# Fitting a helical minibinder to a nucleotidyl transferase domain

A surface that mixes acidic side chains, exposed backbone and greasy patches poses an awkward problem. Covering the greasy parts is favorable, but any polar group buried along the way gives up water and needs a new partner. Such is this site on a polymerase nucleotidyl transferase domain-containing protein from Cyanobacteriota. All structures and outcomes here are computed, so they are plausible predictions that no experiment has checked.

Target: MLRWPEPHQVLRQVETWAAEQAARVPSLERVAVFGSYGRGQAGVGSDLDLLLIDAHASGSQQERLLLWPLERLPLSCDALVLTPAEHSALLAEGSRFAGELRRDVRWVWPRRS

Starting binder, 63 residues long: MSKEEKEELTEIRTKYDFKIVNVLNALAREALLKSGDKELYDKIKSIIREIQTEYIAFLLEMQ

Backbone model:
Amino acid sequence: MLRWPEPHQVLRQVETWAAEQAARVPSLERVAVFGSYGRGQAGVGSDLDLLLIDAHASGSQQERLLLWPLERLPLSCDALVLTPAEHSALLAEGSRFAGELRRDVRWVWPRRS
Amino acid sequence: MSKEEKEELTEIRTKYDFKIVNVLNALAREALLKSGDKELYDKIKSIIREIQTEYIAFLLEMQ
């Protein structure tokens, strides 16, 4: 039966998923949630906004997505996959989206970075 | 078909549907990154969410 998962459980599953992906794809450096999950305001119907920092990412966002089995996560995802350089450049832009990202990002993997 | 088998099929179908939605979200994100047009991005996301909600409601009704 379809159910909207509890936010804390989602965050734990993202961390576990990220660790599994990092073992498979060593170029993955960091994973965060942002948007409503990053703000602690996620509820029924919320998408999971994800940020993946992958040193070897290339191509369009939809092409990058092919490497990441996001469907293993318990809800639909809105993923942003960036290289470290792209992430730095995005944050430097001063755009509204960059402001949102700085404000809302919650790094979930690695735990000790 | 048993209850357990129906639940497994529903789970598989849901994961496949998430794959589709995840791709649509990535397309919207790519458009945002290229254009900077957040208003358009929000409109696209609203349409995706409306369709997803309607589809899930339909699946629940068929159970």
């Amino acid at each position: 039966m379809l159910r909207w998962p509890e936010p804390h459980q989602v965050l734990r599953q993202v961390e576990t998923w990220a660790a599994e992906q990092a073992a498979r794809v060593p170029s993955l450096e960091r994973v965060a949630v942002f948007g409503s999950y990053g703000r602690g305001q996620a509820g029924v119907g919320s998408d999971l906004d994800l940020l993946l920092i992958d040193a070897h990412a290339s191509g369009s966002q939809q092409e990058r997505l092919l490497l990441w089995p996001l469907e293993r996560l318990p809800l639909s995802c809105d993923a942003l996959v960036l290289t470290p350089a792209e992430h730095s450049a995005l944050l430097a832009e001063g755009s509204r989206f960059a402001g949102e990202l700085r404000r809302d990002v919650r790094w979930v993997w690695p735990r000790r970075s | 078909m048993s209850k357990e088998e129906k639940e497994e099929l529903t789970e598989i179908r849901t994961k496949y549907d998430f794959k589709i939605v995840n791709v649509l979200n990535a397309l919207a994100r790519e458009a945002l990154l290229k254009s900077g047009d957040k208003e358009l991005y929000d409109k696209i996301k609203s349409i995706i969410r409306e369709i997803q909600t309607e589809y899930i409601a339909f699946l629940l009704e068929m159970q």

Each round alters the best design so far, and its substitutions carry forward only if the variant ranks higher. Substitutions are always in the binder.

## Round 1

The binder's Leu33, in helix 1, rests against the target's Gln61 and Leu80. What does Leu33Ile do?

Result: The variant ranks lower. Ile33 keeps Gln61 but loses Leu80, probably because branching nearer the backbone changes its reach.

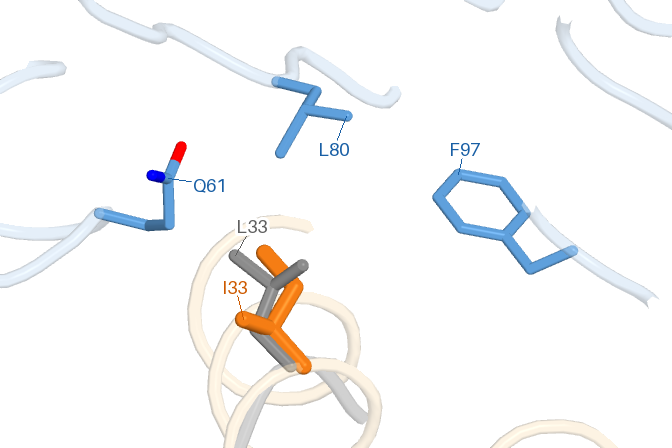
Leu33Ile beside target Gln61, Leu80 and Phe97, with the old side chain gray, the new one orange and target residues blue. Each close-up shows one of several predicted models, with close polar atoms joined by dashes; some don't hold up in repeat predictions, and the text doesn't count them.

## Round 2

Ala26, in the binder's first helix, lies against the target's Gln61 and Gln62. How does Ala26Met fare?

Result: It ranks far lower, and the binder can no longer be placed reliably. Methionine likely needs more room than this spot offers.

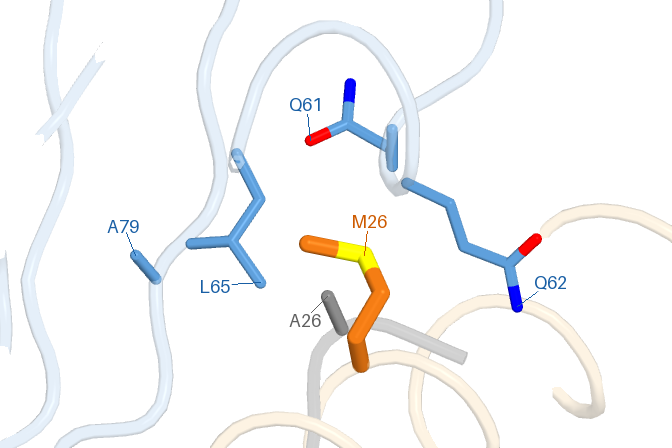
Ala26Met with target Gln61, Gln62, Leu65 and Ala79.

## Round 3

The binder's Ala57, in helix 2, has no lasting contact with the target. What comes of Ala57Asn?

Result: The ranking is essentially unchanged. Asn57 also stays clear of the target, which may be why it is tolerated.

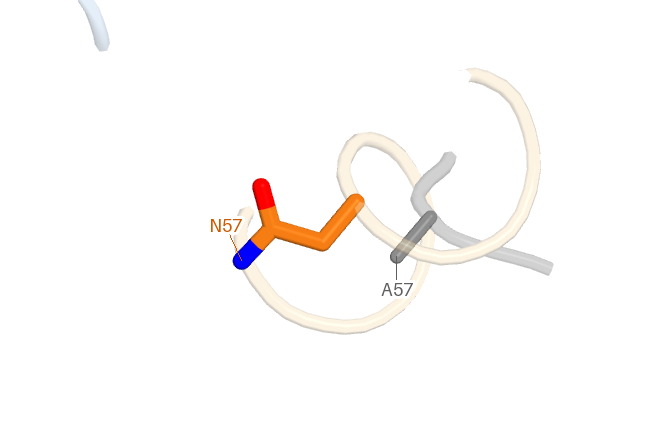
Ala57Asn, with no target residue near enough to draw.

## Round 4

In helix 1, Phe18 covers the target's Pro74, Leu75 and Ser76. The binder's Glu30 meets target Ser60 and Gln61, hydrogen bonding to the latter's backbone. What happens with Phe18Leu and Glu30Gln?

Result: The pair ranks higher and is carried forward. Leu18 gives up Pro74, while Gln30 keeps the glutamate's contacts. These contacts do not explain the gain.

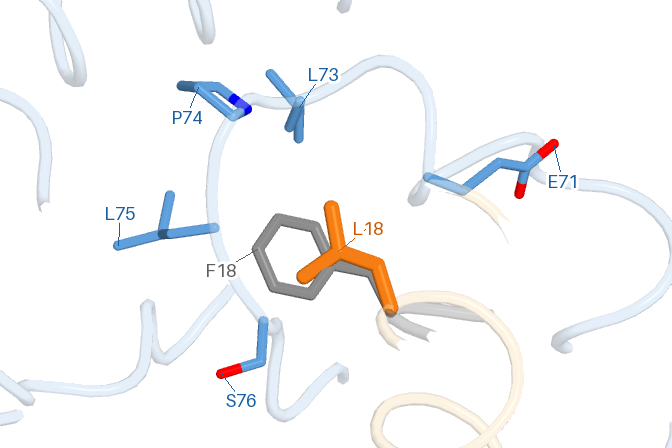
Phe18Leu with target Glu71, Leu73, Pro74, Leu75 and Ser76.

## Round 5

Asp42, in the binder's second helix, just grazes the target's Arg96. Where does Asp42Pro land?

Result: It ranks far lower. Pro42 makes no consistent target contact, but the likelier problem is the helix, since proline lacks the backbone NH used in helical hydrogen bonds.

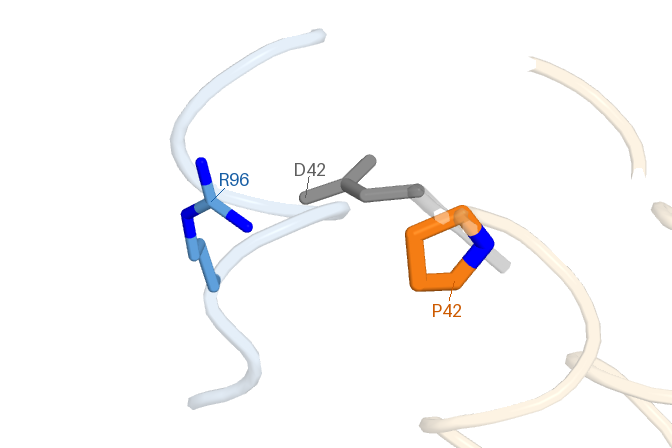
Asp42Pro with target Arg96.

## Round 6

In helix 1, Arg29 touches the target's Phe34, Leu80 and Phe97 and forms salt bridges with its Asp49 and Asp78. The binder's Gln30 meets target Ser60 and Gln61, while binder Ser35 has no regular partner. What do Arg29Trp, Gln30Asp and Ser35Glu do together?

Result: This variant ranks higher, and all three substitutions stay. Trp29 lies against target Gln61, Asp78, Leu80 and Phe97 and hydrogen bonds to Asp78. Asp30 bonds to the backbone of both Gln61 and Gln62, and Glu35 stays off the target.

The indole plausibly covers greasy surface while still satisfying the acid, and aspartate suits backbone NH groups. No single substitution can be given the credit.

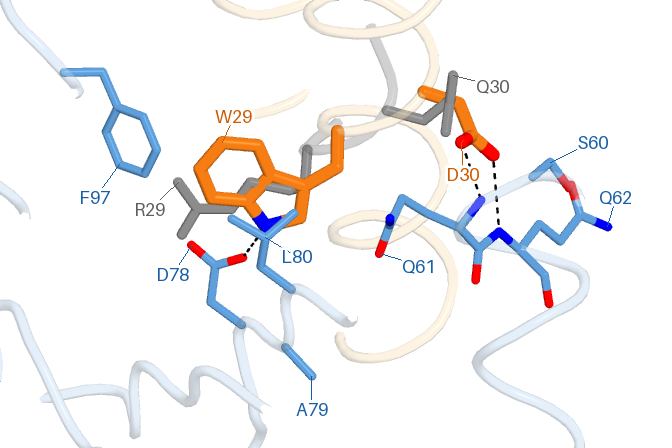
Arg29Trp and Gln30Asp with target Ser60, Gln61, Gln62, Asp78, Leu80 and Phe97.

## Round 7

From helix 2, the binder's Lys45 forms a salt bridge with target Asp78. How does Lys45His compare?

Result: Histidine ranks lower. It only brushes Asp78 and, being shorter and mostly neutral, is probably a poor stand-in for lysine.

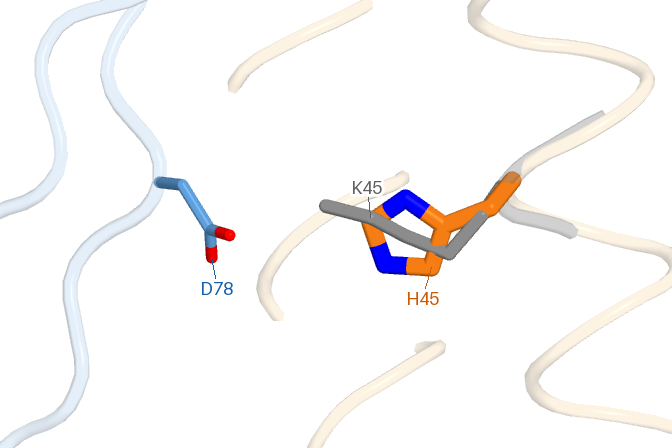
Lys45His with target Asp78.

## Round 8

Asn22, in the binder's first helix, hydrogen bonds to the backbone of Cys77 in a target strand. In helix 2, Lys45 pairs with target Asp78 and Leu60 touches target Leu2. What follows from Asn22Ser, Lys45Arg and Leu60Ala?

Result: The combination ranks far lower. Arg45 preserves the salt bridge, but Ser22 loses the backbone bond and Ala60 hardly reaches Leu2. Either shortened side chain could be responsible, and a cost from arginine is not excluded.

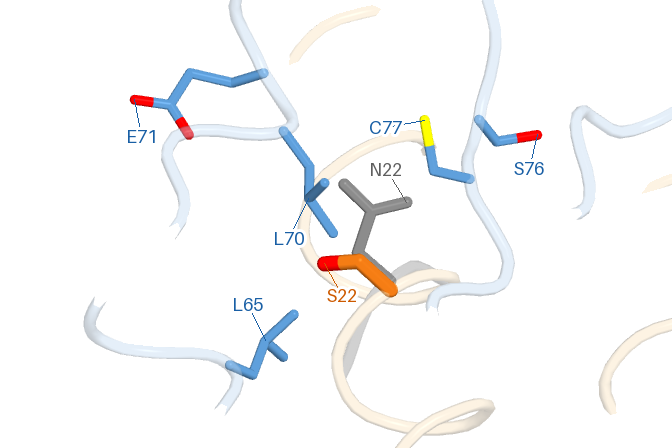
Asn22Ser with target Leu65, Leu70, Glu71, Ser76 and Cys77.

## Round 9

The binder's Trp29 spans target Gln61, Leu80 and Phe97 and bonds to Asp78. What is the effect of Trp29Val?

Result: Valine ranks far lower, with no dependable binding arrangement predicted. It is presumably too small to span the patch, and its side chain cannot hydrogen bond.

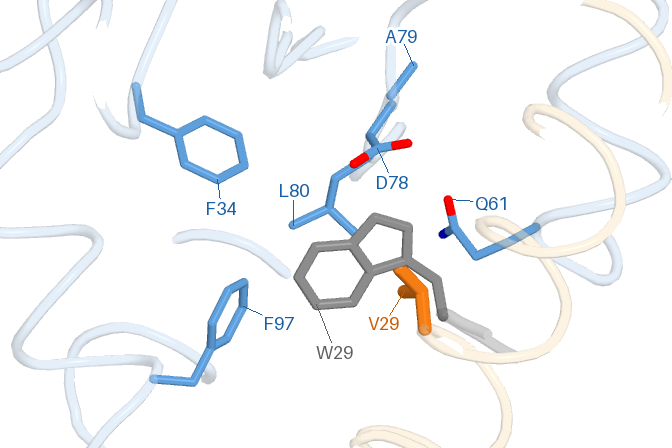
Trp29Val with target Phe34, Gln61, Asp78, Leu80 and Phe97.

## Round 10

Binder Asn22 bonds to the backbone of target Cys77. In helix 2, Ile48 skims target Asp47 and Gln52 hydrogen bonds to target Ser76. How do Asn22Gln, Ile48Val and Gln52Ile fare?

Result: Together they rank lower. Gln22 now touches target Leu70, Ile52 meets target Gly45, and Val48 still skims Asp47. The hydrogen bonds from positions 22 and 52 are gone, a likely source of the drop.

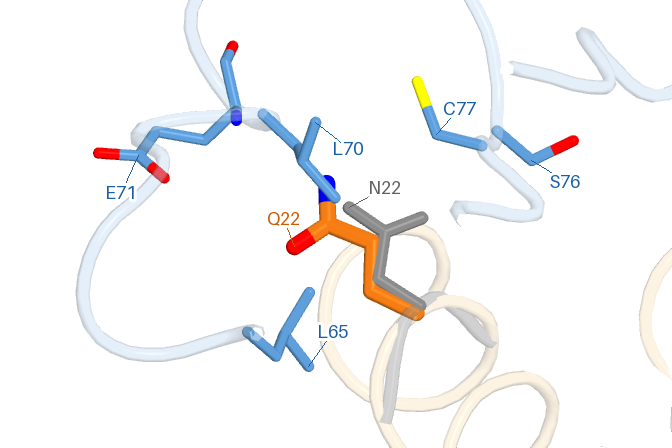
Asn22Gln with target Leu65, Leu70, Glu71, Ser76 and Cys77.

## Round 11

In the best design so far, Leu33 makes only glancing contact with target Leu80. What about Leu33Pro?

Result: The design ranks far lower. Pro33 has no lasting target contact, but so little contact is lost that distortion of helix 1 seems the better explanation.

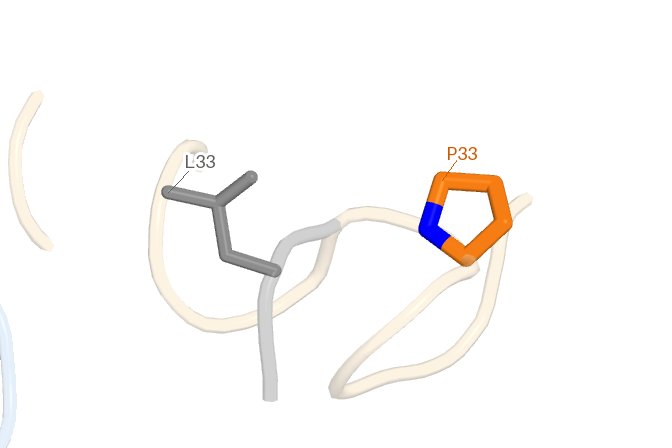
Leu33Pro, with the old binder laid onto the new pose and no target residue close enough to draw.

## Round 12

Tyr55, in the binder's second helix, lightly touches target Trp4. Does Tyr55Ile change anything?

Result: It ranks lower, and Ile55 loses that touch. The aromatic ring may help there or support the binder's own fold, but such a faint contact settles little.

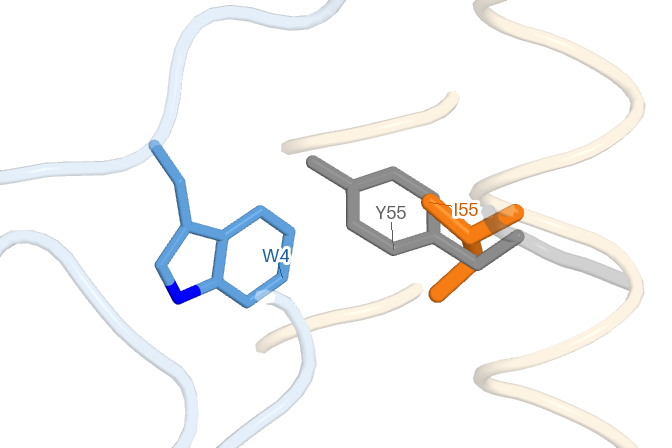
Tyr55Ile with target Trp4.

## Round 13

The binder's Leu18 sits against Leu75 and Ser76 in a target loop. How does Leu18Phe, a return to the starting residue, compare?

Result: Phenylalanine ranks higher and is kept. It regains target Pro74, likely because the broad ring covers more of the loop. This suggests that Glu30Gln drove the gain in round 4, although the binder has changed since.

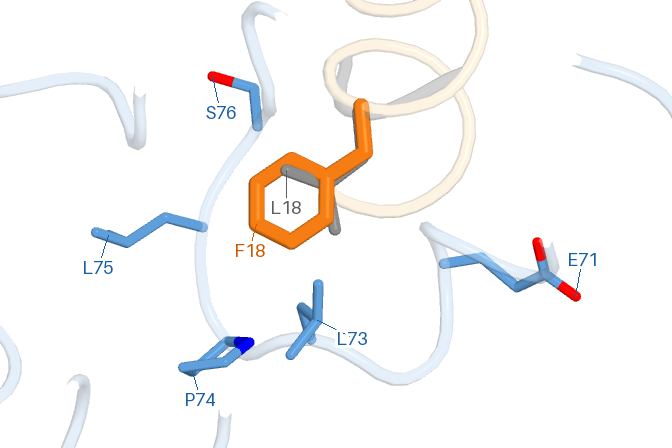
Leu18Phe with target Glu71, Leu73, Pro74, Leu75 and Ser76.

## Round 14

In helix 1, Asp17 grazes target Ser76 and Asn22 bonds to the backbone of target Cys77. What do Asp17His and Asn22Ile bring?

Result: The pair ranks far lower. His17 hydrogen bonds to Ser76, while Ile22 leaves Cys77 for target Leu65 and Leu66. The binder shifts, and its Phe18 loses target Pro74 and Leu75. Asn22 may help hold the helix in register, though His17 could also cause the move.

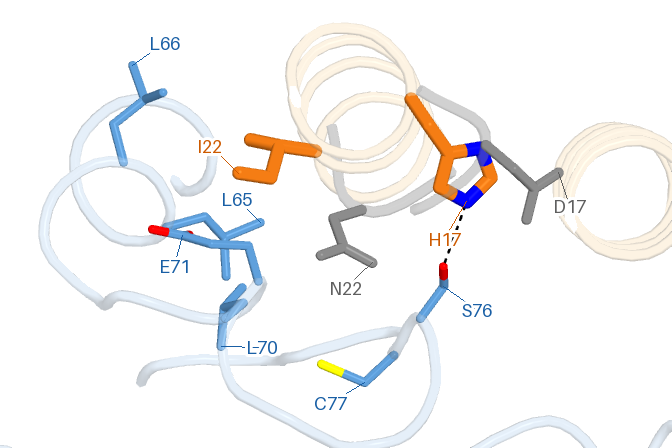
Asn22Ile and Asp17His with target Leu65, Leu66, Ser76 and Cys77.

## Round 15

Binder Trp29 now contacts the target's Phe34 as well as Gln61, Asp78, Leu80 and Phe97. Val23, also in helix 1, brushes target Leu65, and binder Ala57 remains off the interface. Where do Val23Asn, Trp29Tyr and Ala57Ser leave the design?

Result: It ranks far lower. Tyr29 still bonds to Asp78 but trades Phe34 for target Ala79, while contacts at 23 and 57 are unchanged. The smaller ring may fit less well, or asparagine and serine may weaken the helices.

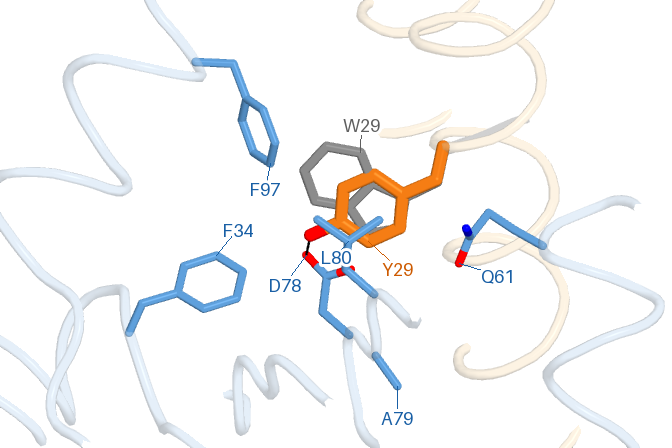
Trp29Tyr with target Phe34, Gln61, Asp78, Ala79, Leu80 and Phe97.

## Round 16

Binder Trp29 covers the patch around target Leu80, and its neighbor Asp30 bonds to the backbone of target Gln61 and Gln62. The binder's terminal Gln63 touches target Met1. What happens with Trp29His, Asp30Asn and Gln63Leu?

Result: The trio ranks far lower and yields no trustworthy placement. A smaller ring at 29 and the lost charge at 30 are plausible causes, but the effects cannot be separated.

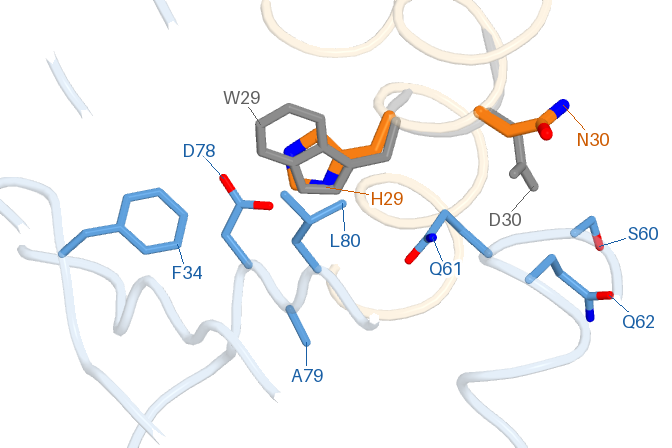
Trp29His and Asp30Asn, laid onto the earlier design's pose, with target Phe34, Ser60, Gln61, Gln62, Asp78 and Leu80.

## Round 17

Binder Phe18 covers target Pro74, Leu75 and Ser76, while Ile56 in helix 2 rests on target Leu2 and Trp4. How do Phe18Lys and Ile56Tyr fare?

Result: They rank about level with the best design so far and are not kept. Lys18 loses Pro74 but bonds to the backbone of target Glu71 and Leu73. Tyr56 retains the isoleucine's partners and bonds to the backbone of target Gly45, while binder Gln52 loses its bond to Ser76. Gains and losses may roughly cancel.

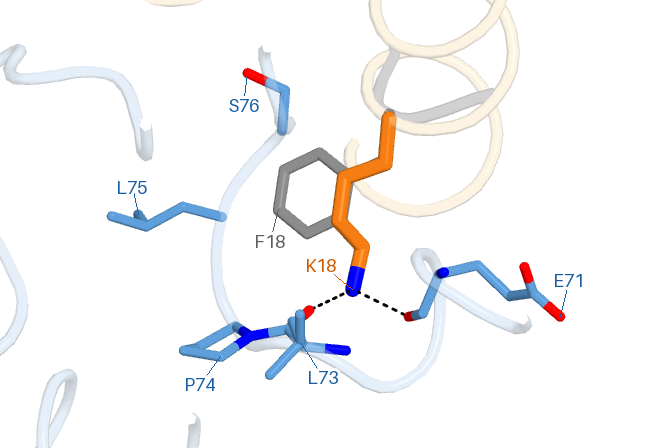
Phe18Lys with target Glu71, Leu73, Pro74, Leu75 and Ser76.

## Round 18

Binder Phe18 lies along the target loop from Pro74 to Ser76, and binder Asn22 bonds to the backbone of the adjoining Cys77. What comes of Phe18Leu with Asn22Phe?

Result: This variant ranks far lower. Leu18 again loses Pro74. Phe22 touches target Leu65, Leu70, Glu71, Ser76 and Cys77, but cannot make the hydrogen bond. The fall exceeds the gap between leucine and phenylalanine in round 13, suggesting that Asn22Phe adds its own cost despite the wider contact.

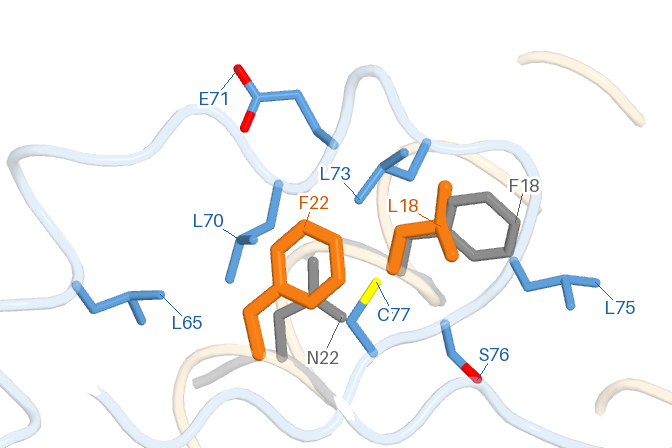
Asn22Phe and Phe18Leu with target Leu65, Leu70, Glu71, Leu75, Ser76 and Cys77.

## What this target wants

The best design overall comes from round 13. It ranks far higher than the start, has a confidently predicted interface, and carries the net substitutions Arg29Trp, Glu30Asp and Ser35Glu.

Final binder: MSKEEKEELTEIRTKYDFKIVNVLNALAWDALLKEGDKELYDKIKSIIREIQTEYIAFLLEMQ

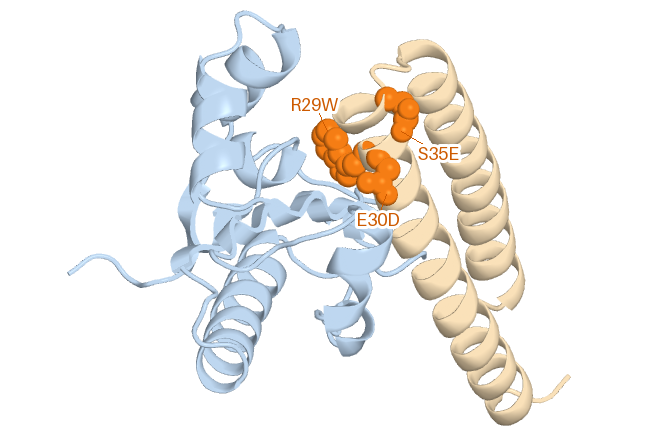
The final complex, with the target pale blue, the binder pale orange and side chains that differ from the start as orange spheres.

In helix 1, the predictions favor tryptophan at 29, covering the target's Phe34, Leu80 and Phe97 while bonding to its Asp78. They favor a small residue at 26 and, alongside the tryptophan, aspartate at 30 facing the backbone of target Gln61 and Gln62. Binder Asn22 and Asn25 hold the backbone of target Cys77, and every variant replacing Asn22 ranks lower, though each has other changes too. Phenylalanine is preferred to leucine at 18, where lysine is tolerated when paired with Tyr56.

In helix 2, the predictions favor a positive charge at 45 for target Asp78 and tyrosine over isoleucine at 55. The best design also offers Gln52 to target Ser76, and greasy side chains at 56, 59 and 60 to target Leu2.

The predictions argue against proline within either helix, bulk at 26, smaller side chains at 29, isoleucine at 33, and trading the hydrogen bond at 22 for more greasy contact.